Scientist: The starting design is a nanobody against a bacterial DUF1840 domain-containing protein.

The target sequence: MITFKSKVSGDINYHTKVGLALLTMMGRDHKVPSAMYANDIPAALSRLQLELAKAAEAAAEDATAAAEQQEKASQAESQRSNNEEEKTDPISLTVRAEPLLKLLQQAQQANVGLMWE

The starting binder: EVQLVESGGGLVQAGGSLRLSCAASGFISRIFAIDWYRQAPGKQRVVVASINKFGLTNYSNSVKGRFTISRDNAKNTVYLQMNSLKPEDTAVYYCAALTIGRSGGVEEYWGQGTQVTVSS

Modelled complex:
């Protein structure tokens, strides 16, 4: 469990592997606990946005390849419709990152730092 | 999927050195970080060193100054240089890779481990 904390927001919890991936995408090492000064937030936010866009682009390329193989099974799919508000499985890192993106944007605007543990 | 193979373990006298290797194959372009863990007899597995895709490293306090993690991108291999070994470093050493899977979710892959034994 990795928890991001700042004065501007409630705590944001991630499973360890998700939190470590986000730290990497912010250009940080995997030291936990650690902190980020307000001056470093603009660069970290920009890096995180760039890396998330790269990951989404790679996922879209994989989905295209999978769709070419899917044509054979598209009519045989037995997608259950009785539990439709399920969860998106699997959940992408881009979706999971939204709370941290908001925290970083708010911290940047308030000129305050954050920490994680 | 990613496959990791550790090597370089063995028996060494206290004060000696070993270099462990973690060779990665498969969809390695998706790896964001590689970590070295160790599990001593009767203890839980703990991280000792990490290196992310940007080359940033981190070490546990117990190995800082003695161990060095490095990466050879041409060989898709991460190394752990272990110097000034102590009997307390005796453990099975594992490498683990943190990746982004096809769905955009985070995935973790583990090697099978390599034994390091440091005798007095």
């Amino acid at each position: 469990m990795i928890t991001f904390k700042s004065k501007v927001s409630g705590d944001i919890n991630y499973h360890t592997k998700v939190g470590l991936a986000l730290l990497t995408m912010m250009g940080r090492d995997h030291k936990v606990p650690s902190a980020m000064y307000a001056n470093d937030i603009p660069a970290a936010l920009s890096r995180l946005q760039l890396e998330l866009a790269k990951a989404a682009e790679a996922a879209a390329e994989d989905a295209t390849a999978a769709a070419e193989q899917q044509e054979k099974a598209s009519q045989a799919e037995s997608q259950r419709s009785n539990n439709e508000e399920e969860k998106t499985d699997p959940i992408s890192l881009t979706v999971r990152a939204e709370p941290l993106l908001k925290l970083l944007q708010q911290a940047q605007q308030a000129n305050v730092g954050l920490m994680w543990e | 999927e990613v496959q990791l193979v550790e090597s370089g373990g063995g028996l060494v006298q206290a004060g000696g050195s070993l270099r462990l290797s973690c060779a990665a194959s498969g969809f390695i372009s998706r790896i964001f970080a590689i970590d070295w863990y160790r599990q001593a007899p009767g203890k839980q597995r703990v991280v000792v060193a990490s290196i992310n895709k940007f080359g940033l490293t981190n070490y546990s306090n117990s190995v800082k100054g003695r161990f060095t993690i490095s990466r050879d991108n041409a060989k898709n291999t991460v190394y752990l240089q272990m110097n000034s070994l102590k009997p307390e470093d005796t453990a099975v050493y594992y490498c683990a890779a943190l990746t982004i899977g096809r769905s955009g979710g985070v995935e973790e892959y583990w090697g099978q481990g390599t034994q390091v034994t440091v005798s007095s």

How does it sit?

Colleague: The structures and binding outcomes are all computed, not measured. Numbering runs sequentially along each chain, without an antibody scheme.

In the binder's CDR1, Phe32 lies on target Thr24 and Met25, and Arg30 forms a salt bridge with target Asp62. CDR2 covers the target loop from Gly27 to Lys31, and its Lys53 pairs with target Glu51. In CDR3, Leu98 and Val106 rest on the target helix around Lys17 and Ala21, while Gly104 makes a backbone-to-backbone hydrogen bond with target Leu93.

Scientist: What does the binder edit Ala33→Ser do?

Colleague: Ala33, in CDR1, only grazes target His30. The variant ranks higher and becomes the running best. Serine's contact is just as faint, so the contacts don't explain the gain.

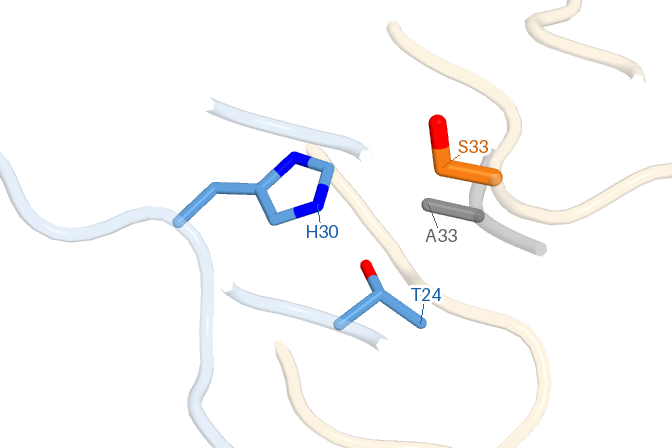
Binder Ala33→Ser near target Thr24 and His30, with the old side chain gray, the new one orange and target residues blue. These views use one predicted model apiece and draw its polar contacts as dashes; only those that persist from model to model count as bonds in the text.

Scientist: And Leu56→Asn, in CDR2?

Colleague: Leu56 lies against target Arg28 and Asp29. The edit is predicted to weaken binding, so leucine stays. Asparagine keeps only Asp29, and probably makes a poorer partner for the nonpolar stretch of Arg28.

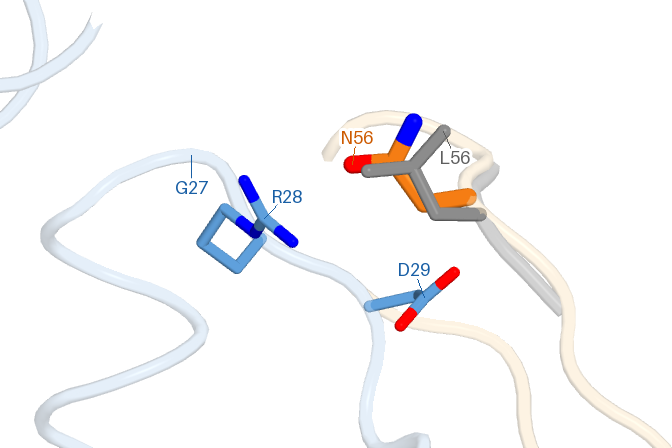
Leu56→Asn beside target Gly27, Arg28 and Asp29.

Scientist: What about Asn58→Arg?

Colleague: In the running best, this CDR2 asparagine touches target His30 and Lys31. The variant is far less likely to bind, by the model, and is dropped. It has no reliable pose. A long, positive side chain may be hard to accommodate beside Lys31.

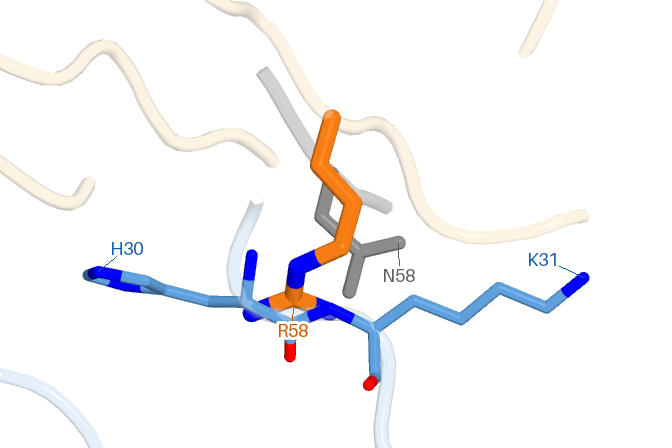
Asn58→Arg with target His30 and Lys31.

Scientist: How does Val106→Trp fare in CDR3?

Colleague: Val106 nestles among target Lys17, Val18, Ala21 and Leu93, and its backbone hydrogen-bonds to Lys17. Tryptophan ranks far lower, so valine remains. The binder can't be placed with confidence, plausibly because the double ring overfills a space that suits valine.

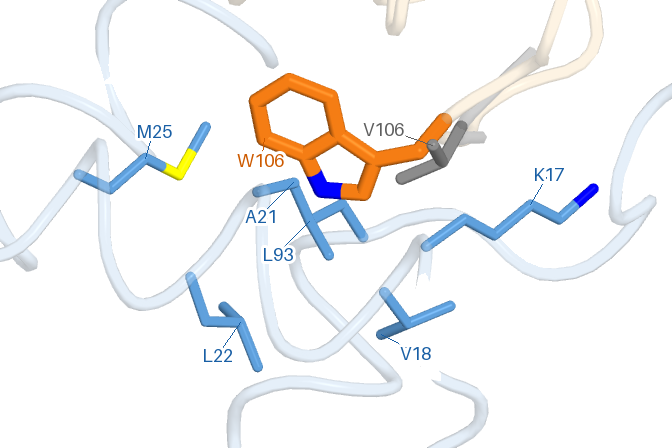
Val106→Trp laid onto the earlier design's pose, with target Lys17, Val18, Ala21, Leu22, Met25 and Leu93.

Scientist: What happens with Asn52→Asp?

Colleague: Asn52, in CDR2, touches target Thr24 and hydrogen-bonds to the backbone of target Arg28. The edit is expected to hurt and isn't kept. Aspartate still meets Thr24, but the hydrogen bond goes, as does binder Asn58's contact with target His30. The backbone likely needs a donor, which an amide supplies and a carboxylate cannot.

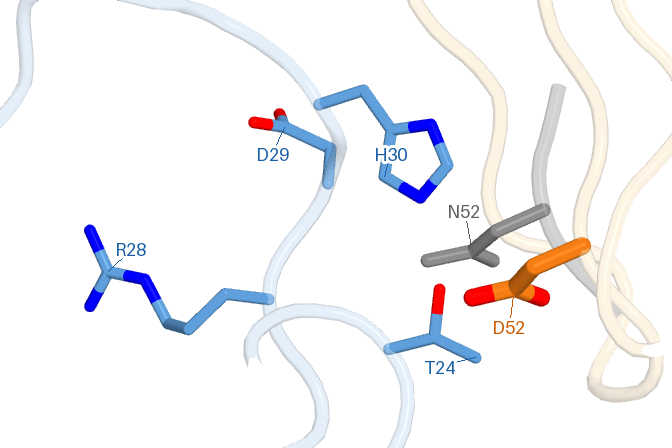
Asn52→Asp among target Thr24, Arg28, Asp29 and His30.

Scientist: And Phe32→Tyr?

Colleague: The original ring rests on target Thr24 and Met25. Adding a hydroxyl is predicted to be neutral, and the running best stands. Tyrosine keeps those contacts, and binder Ile100 picks up target Met25. The hydroxyl seems tolerated without adding anything useful.

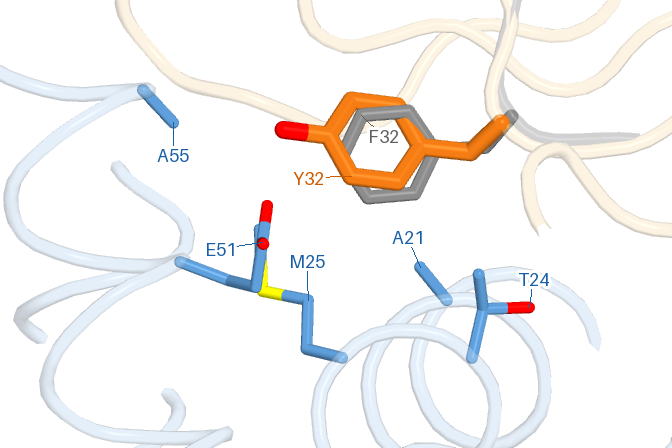
Phe32→Tyr with target Ala21, Thr24, Met25, Glu51 and Ala55.

Scientist: What of Ser33→Met?

Colleague: The serine just brushes target His30. Methionine is predicted to be strongly deleterious, so serine carries on. No dependable pose emerges. Since alanine and serine both fit, there may be room here only for a small residue.

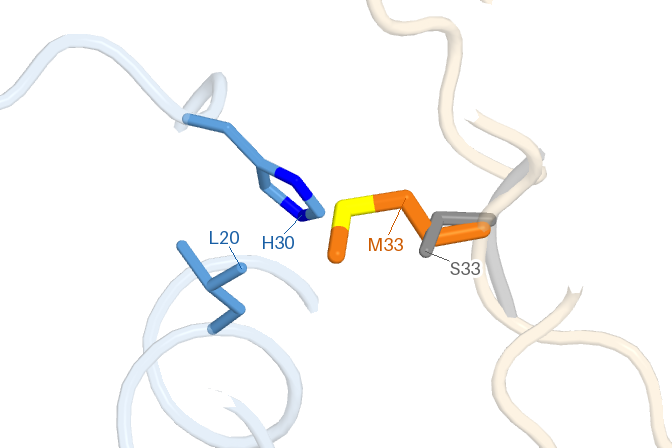
Ser33→Met laid onto the earlier design's pose, near target Leu20 and His30.

Scientist: How does Leu56→Ile compare?

Colleague: Leucine leans on target Arg28 and Asp29. The isoleucine variant ranks lower and is set aside, and its placement is uncertain. The two residues match in size and are both hydrophobic, which suggests that the position of the branch matters.

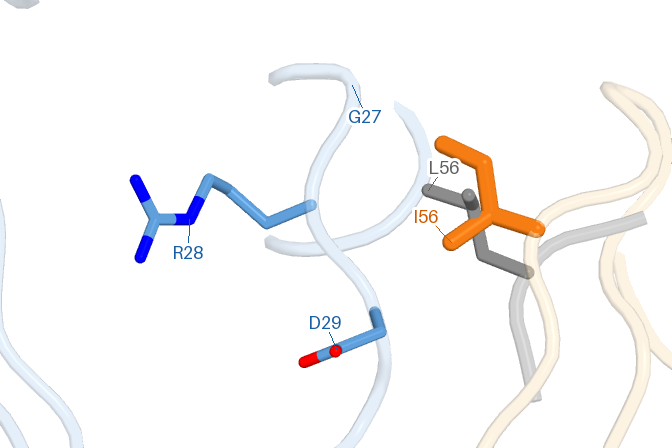
Leu56→Ile next to target Gly27, Arg28 and Asp29.

Scientist: What does Gly105→Thr do in CDR3?

Colleague: Gly105 skims target Asp89, Ile91, Ser92 and Leu93. The edit is predicted to strengthen binding and joins Ser33 in the running best. Threonine settles against target Pro90, probably supplying packing that glycine, with no side chain, cannot.

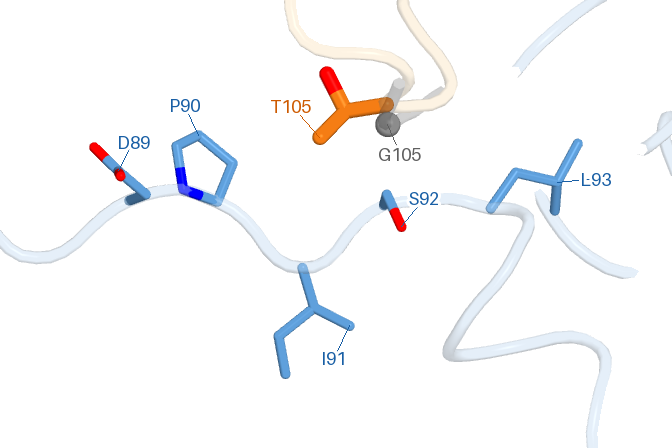
Gly105→Thr along target Asp89, Pro90, Ile91, Ser92 and Leu93.

Scientist: And Ser103→Thr, in the same loop?

Colleague: Ser103 has glancing contact with target Ala59, Pro90 and Ser92. The variant ranks about the same and isn't adopted. Threonine only grazes Ala59 and Ser92, so its extra methyl apparently finds little to rest on.

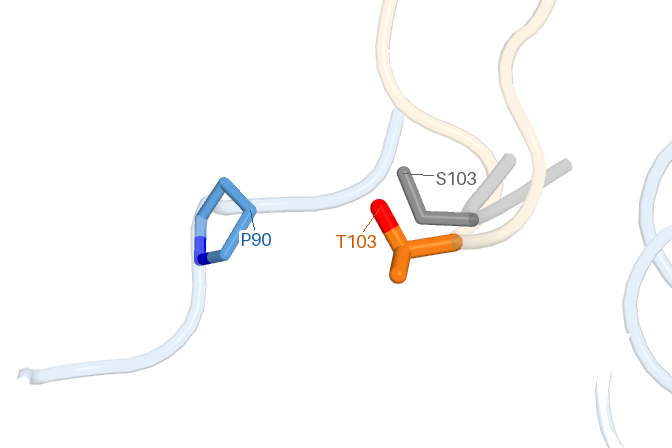
Ser103→Thr near target Pro90.

Scientist: What does Leu56→Asn do with Thr105 in place?

Colleague: Leu56 still covers target Arg28 and Asp29. By the model, the variant is less likely to bind, and leucine is retained. Asparagine again loses Arg28, supporting the idea that this contact is useful.

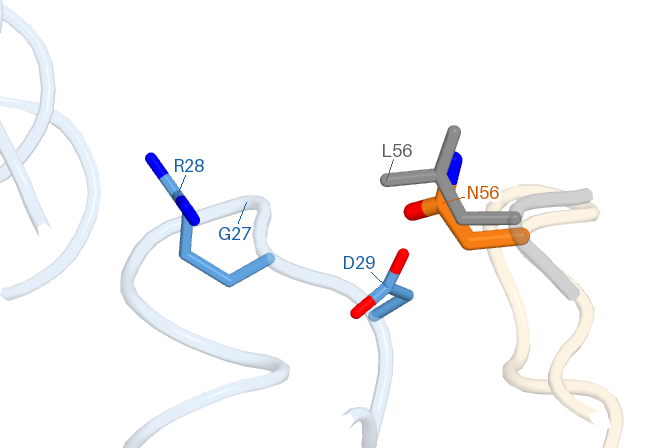
Leu56→Asn alongside target Gly27, Arg28 and Asp29.

Scientist: How about Gly101→Lys?

Colleague: This CDR3 glycine has no lasting contact with the target. The edit is predicted to be deleterious and is left out. Lysine finds no steady partner either. Elsewhere, binder Leu98 gains contact with target Ala21, while binder Arg30 loses target Ala58 and binder Ser50 loses target His30. The effect may be indirect, through the loop's shape.

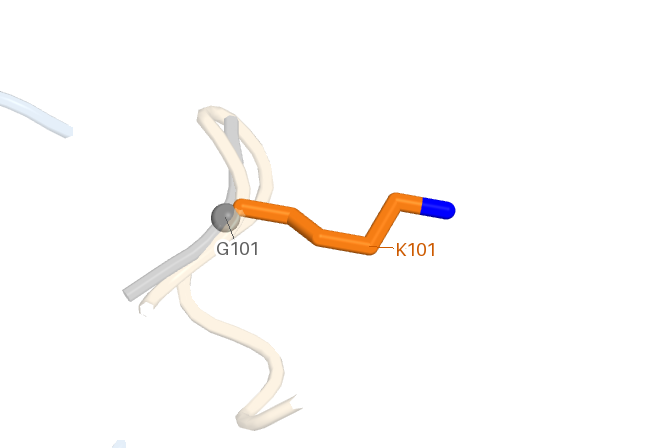
Gly101→Lys, with no target residue close enough to draw.

Scientist: And Leu56→Val?

Colleague: The starting point is again leucine on target Arg28 and Asp29. Valine is expected to hurt badly and is discarded. The model finds no convincing pose. Valine branches next to the backbone, like isoleucine, and is smaller too, so it may lack both the shape and the reach.

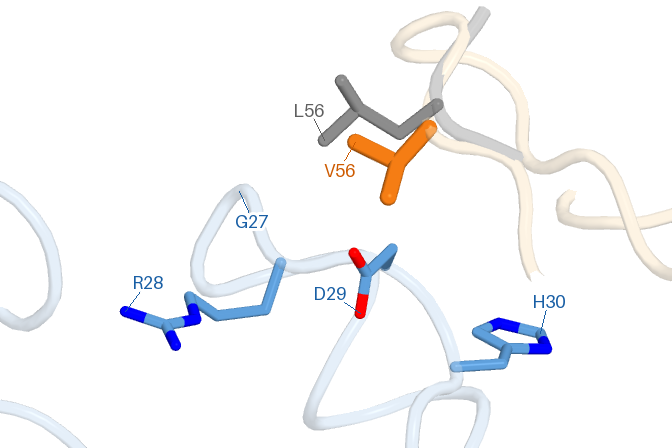
Leu56→Val laid onto the earlier design's pose, with target Gly27, Arg28, Asp29 and His30.

Scientist: What comes of Gly101→Gln?

Colleague: Gly101 has no steady partner on the target. The variant ranks far lower, so glycine stays. Glutamine makes no stable contact, the pose shifts, and binder Arg30 and Ser50 again lose target Ala58 and His30, respectively. With both lysine and glutamine disfavored, CDR3 may need a backbone bend that comes easily to glycine.

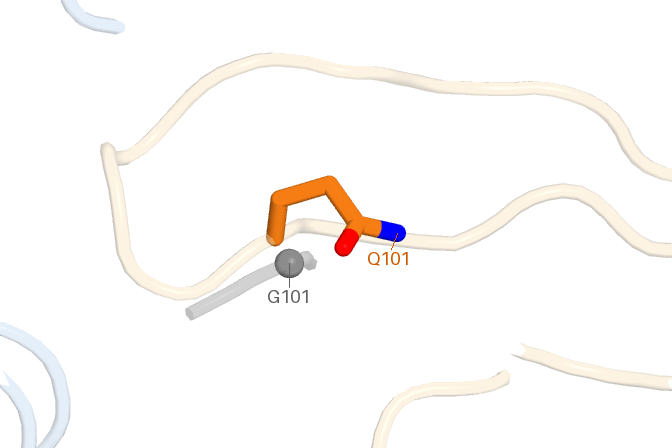
Gly101→Gln, with no target residue near enough to show.

Scientist: How does Phe32→Leu fare?

Colleague: Phenylalanine sits on the target helix at Thr24 and Met25. This variant is far more likely to bind, by the model, and becomes the running best. Leucine touches target Ala21 and Thr24. Binder Phe54 gains contact with target Gly27, while binder Val106 loses target Val18. A smaller aliphatic side chain may seat on this helix better than either aromatic ring does.

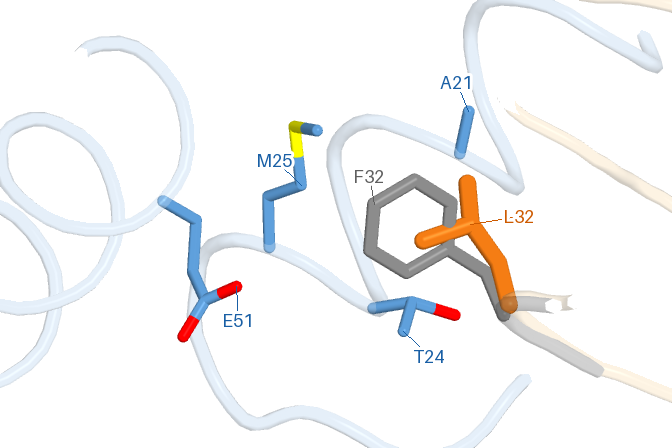
Phe32→Leu with target Ala21, Thr24, Met25 and Glu51.

Scientist: What about Thr105→Phe?

Colleague: Thr105 rests on target Pro90. The edit is predicted to weaken binding, so threonine is kept. Phenylalanine also meets Pro90 and gains no other partner. The contacts don't explain the drop, though the ring may be too bulky here.

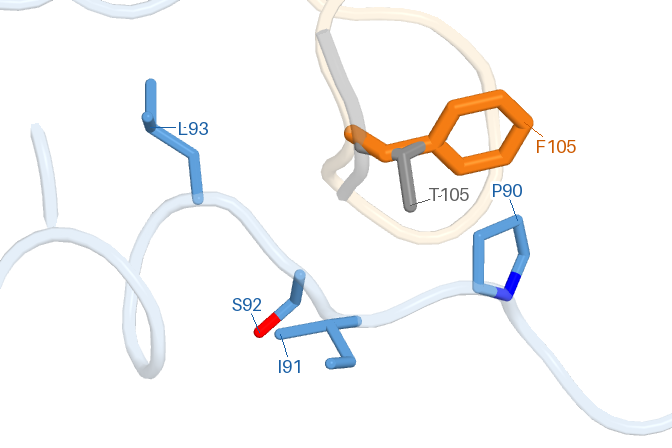
Thr105→Phe beside target Pro90, Ile91, Ser92 and Leu93.

Scientist: And Arg30→Glu?

Colleague: Binder Arg30 touches target Ala58 and forms the salt bridge with Asp62. Reversing the charge is predicted to be neutral, and arginine stays. Glutamate holds no steady target contact, so the bridge seems to contribute little, perhaps because water competes for those charges.

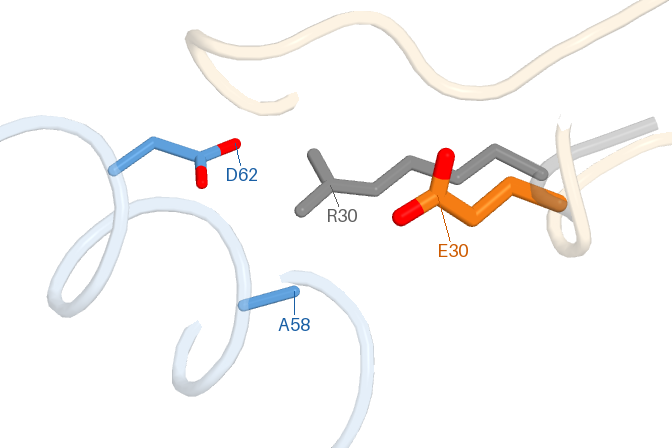
Arg30→Glu with target Ala58 and Asp62.

Scientist: What does Asn58→Ser do?

Colleague: Asn58 lies against target His30 and Lys31. The variant ranks about level, leaving the running best unchanged. Serine keeps only Lys31. The His30 contact looks dispensable at this position, which seems to accept small, neutral polar residues far more readily than arginine.

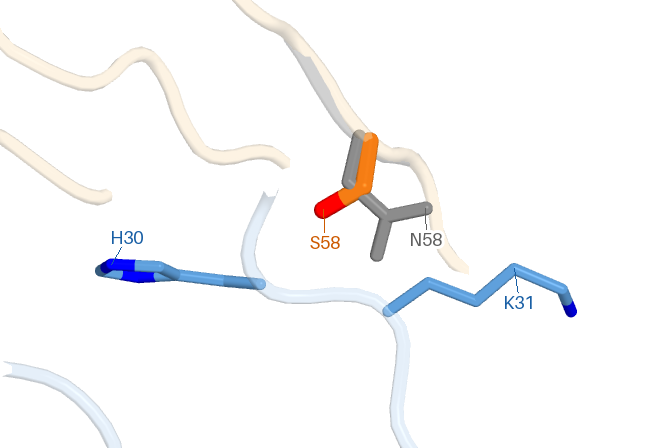
Asn58→Ser near target His30 and Lys31.

Scientist: Which design is best overall?

Colleague: The one carrying Phe32→Leu/Ala33→Ser/Gly105→Thr. It ranks far higher than the start, and its interface is predicted with confidence.

Its sequence: EVQLVESGGGLVQAGGSLRLSCAASGFISRILSIDWYRQAPGKQRVVVASINKFGLTNYSNSVKGRFTISRDNAKNTVYLQMNSLKPEDTAVYYCAALTIGRSGTVEEYWGQGTQVTVSS

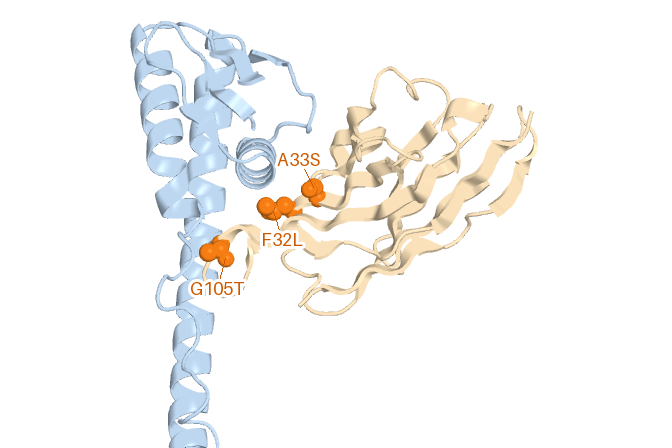
The final complex, with the target pale blue, the binder pale orange and the side chains from Phe32→Leu/Ala33→Ser/Gly105→Thr as orange spheres.

Scientist: So what does this target want from a binder?

Colleague: On the target helix from Lys17 to Met25, the predictions favor aliphatic packing, supplied by binder Leu32, Leu98, Ile100 and Val106, with a small serine at binder position 33. Along the following target loop, they favor a hydrogen-bond donor at binder position 52, leucine at 56 and a small polar residue at 58. In CDR3, they favor glycine at 101 and threonine at 105 against target Pro90. Binder Lys53, Phe54, Arg102 and Gly104 also make modelled contacts, though no variant tests them, or Leu98 and Ile100.

The predictions disfavor bulky replacements at binder positions 33, 58, 105 and 106, aspartate at 52, asparagine or beta-branched residues at 56, and long side chains at 101. Overall, they favor side chains that closely match the target's shape, and depend little on binder Arg30's salt bridge.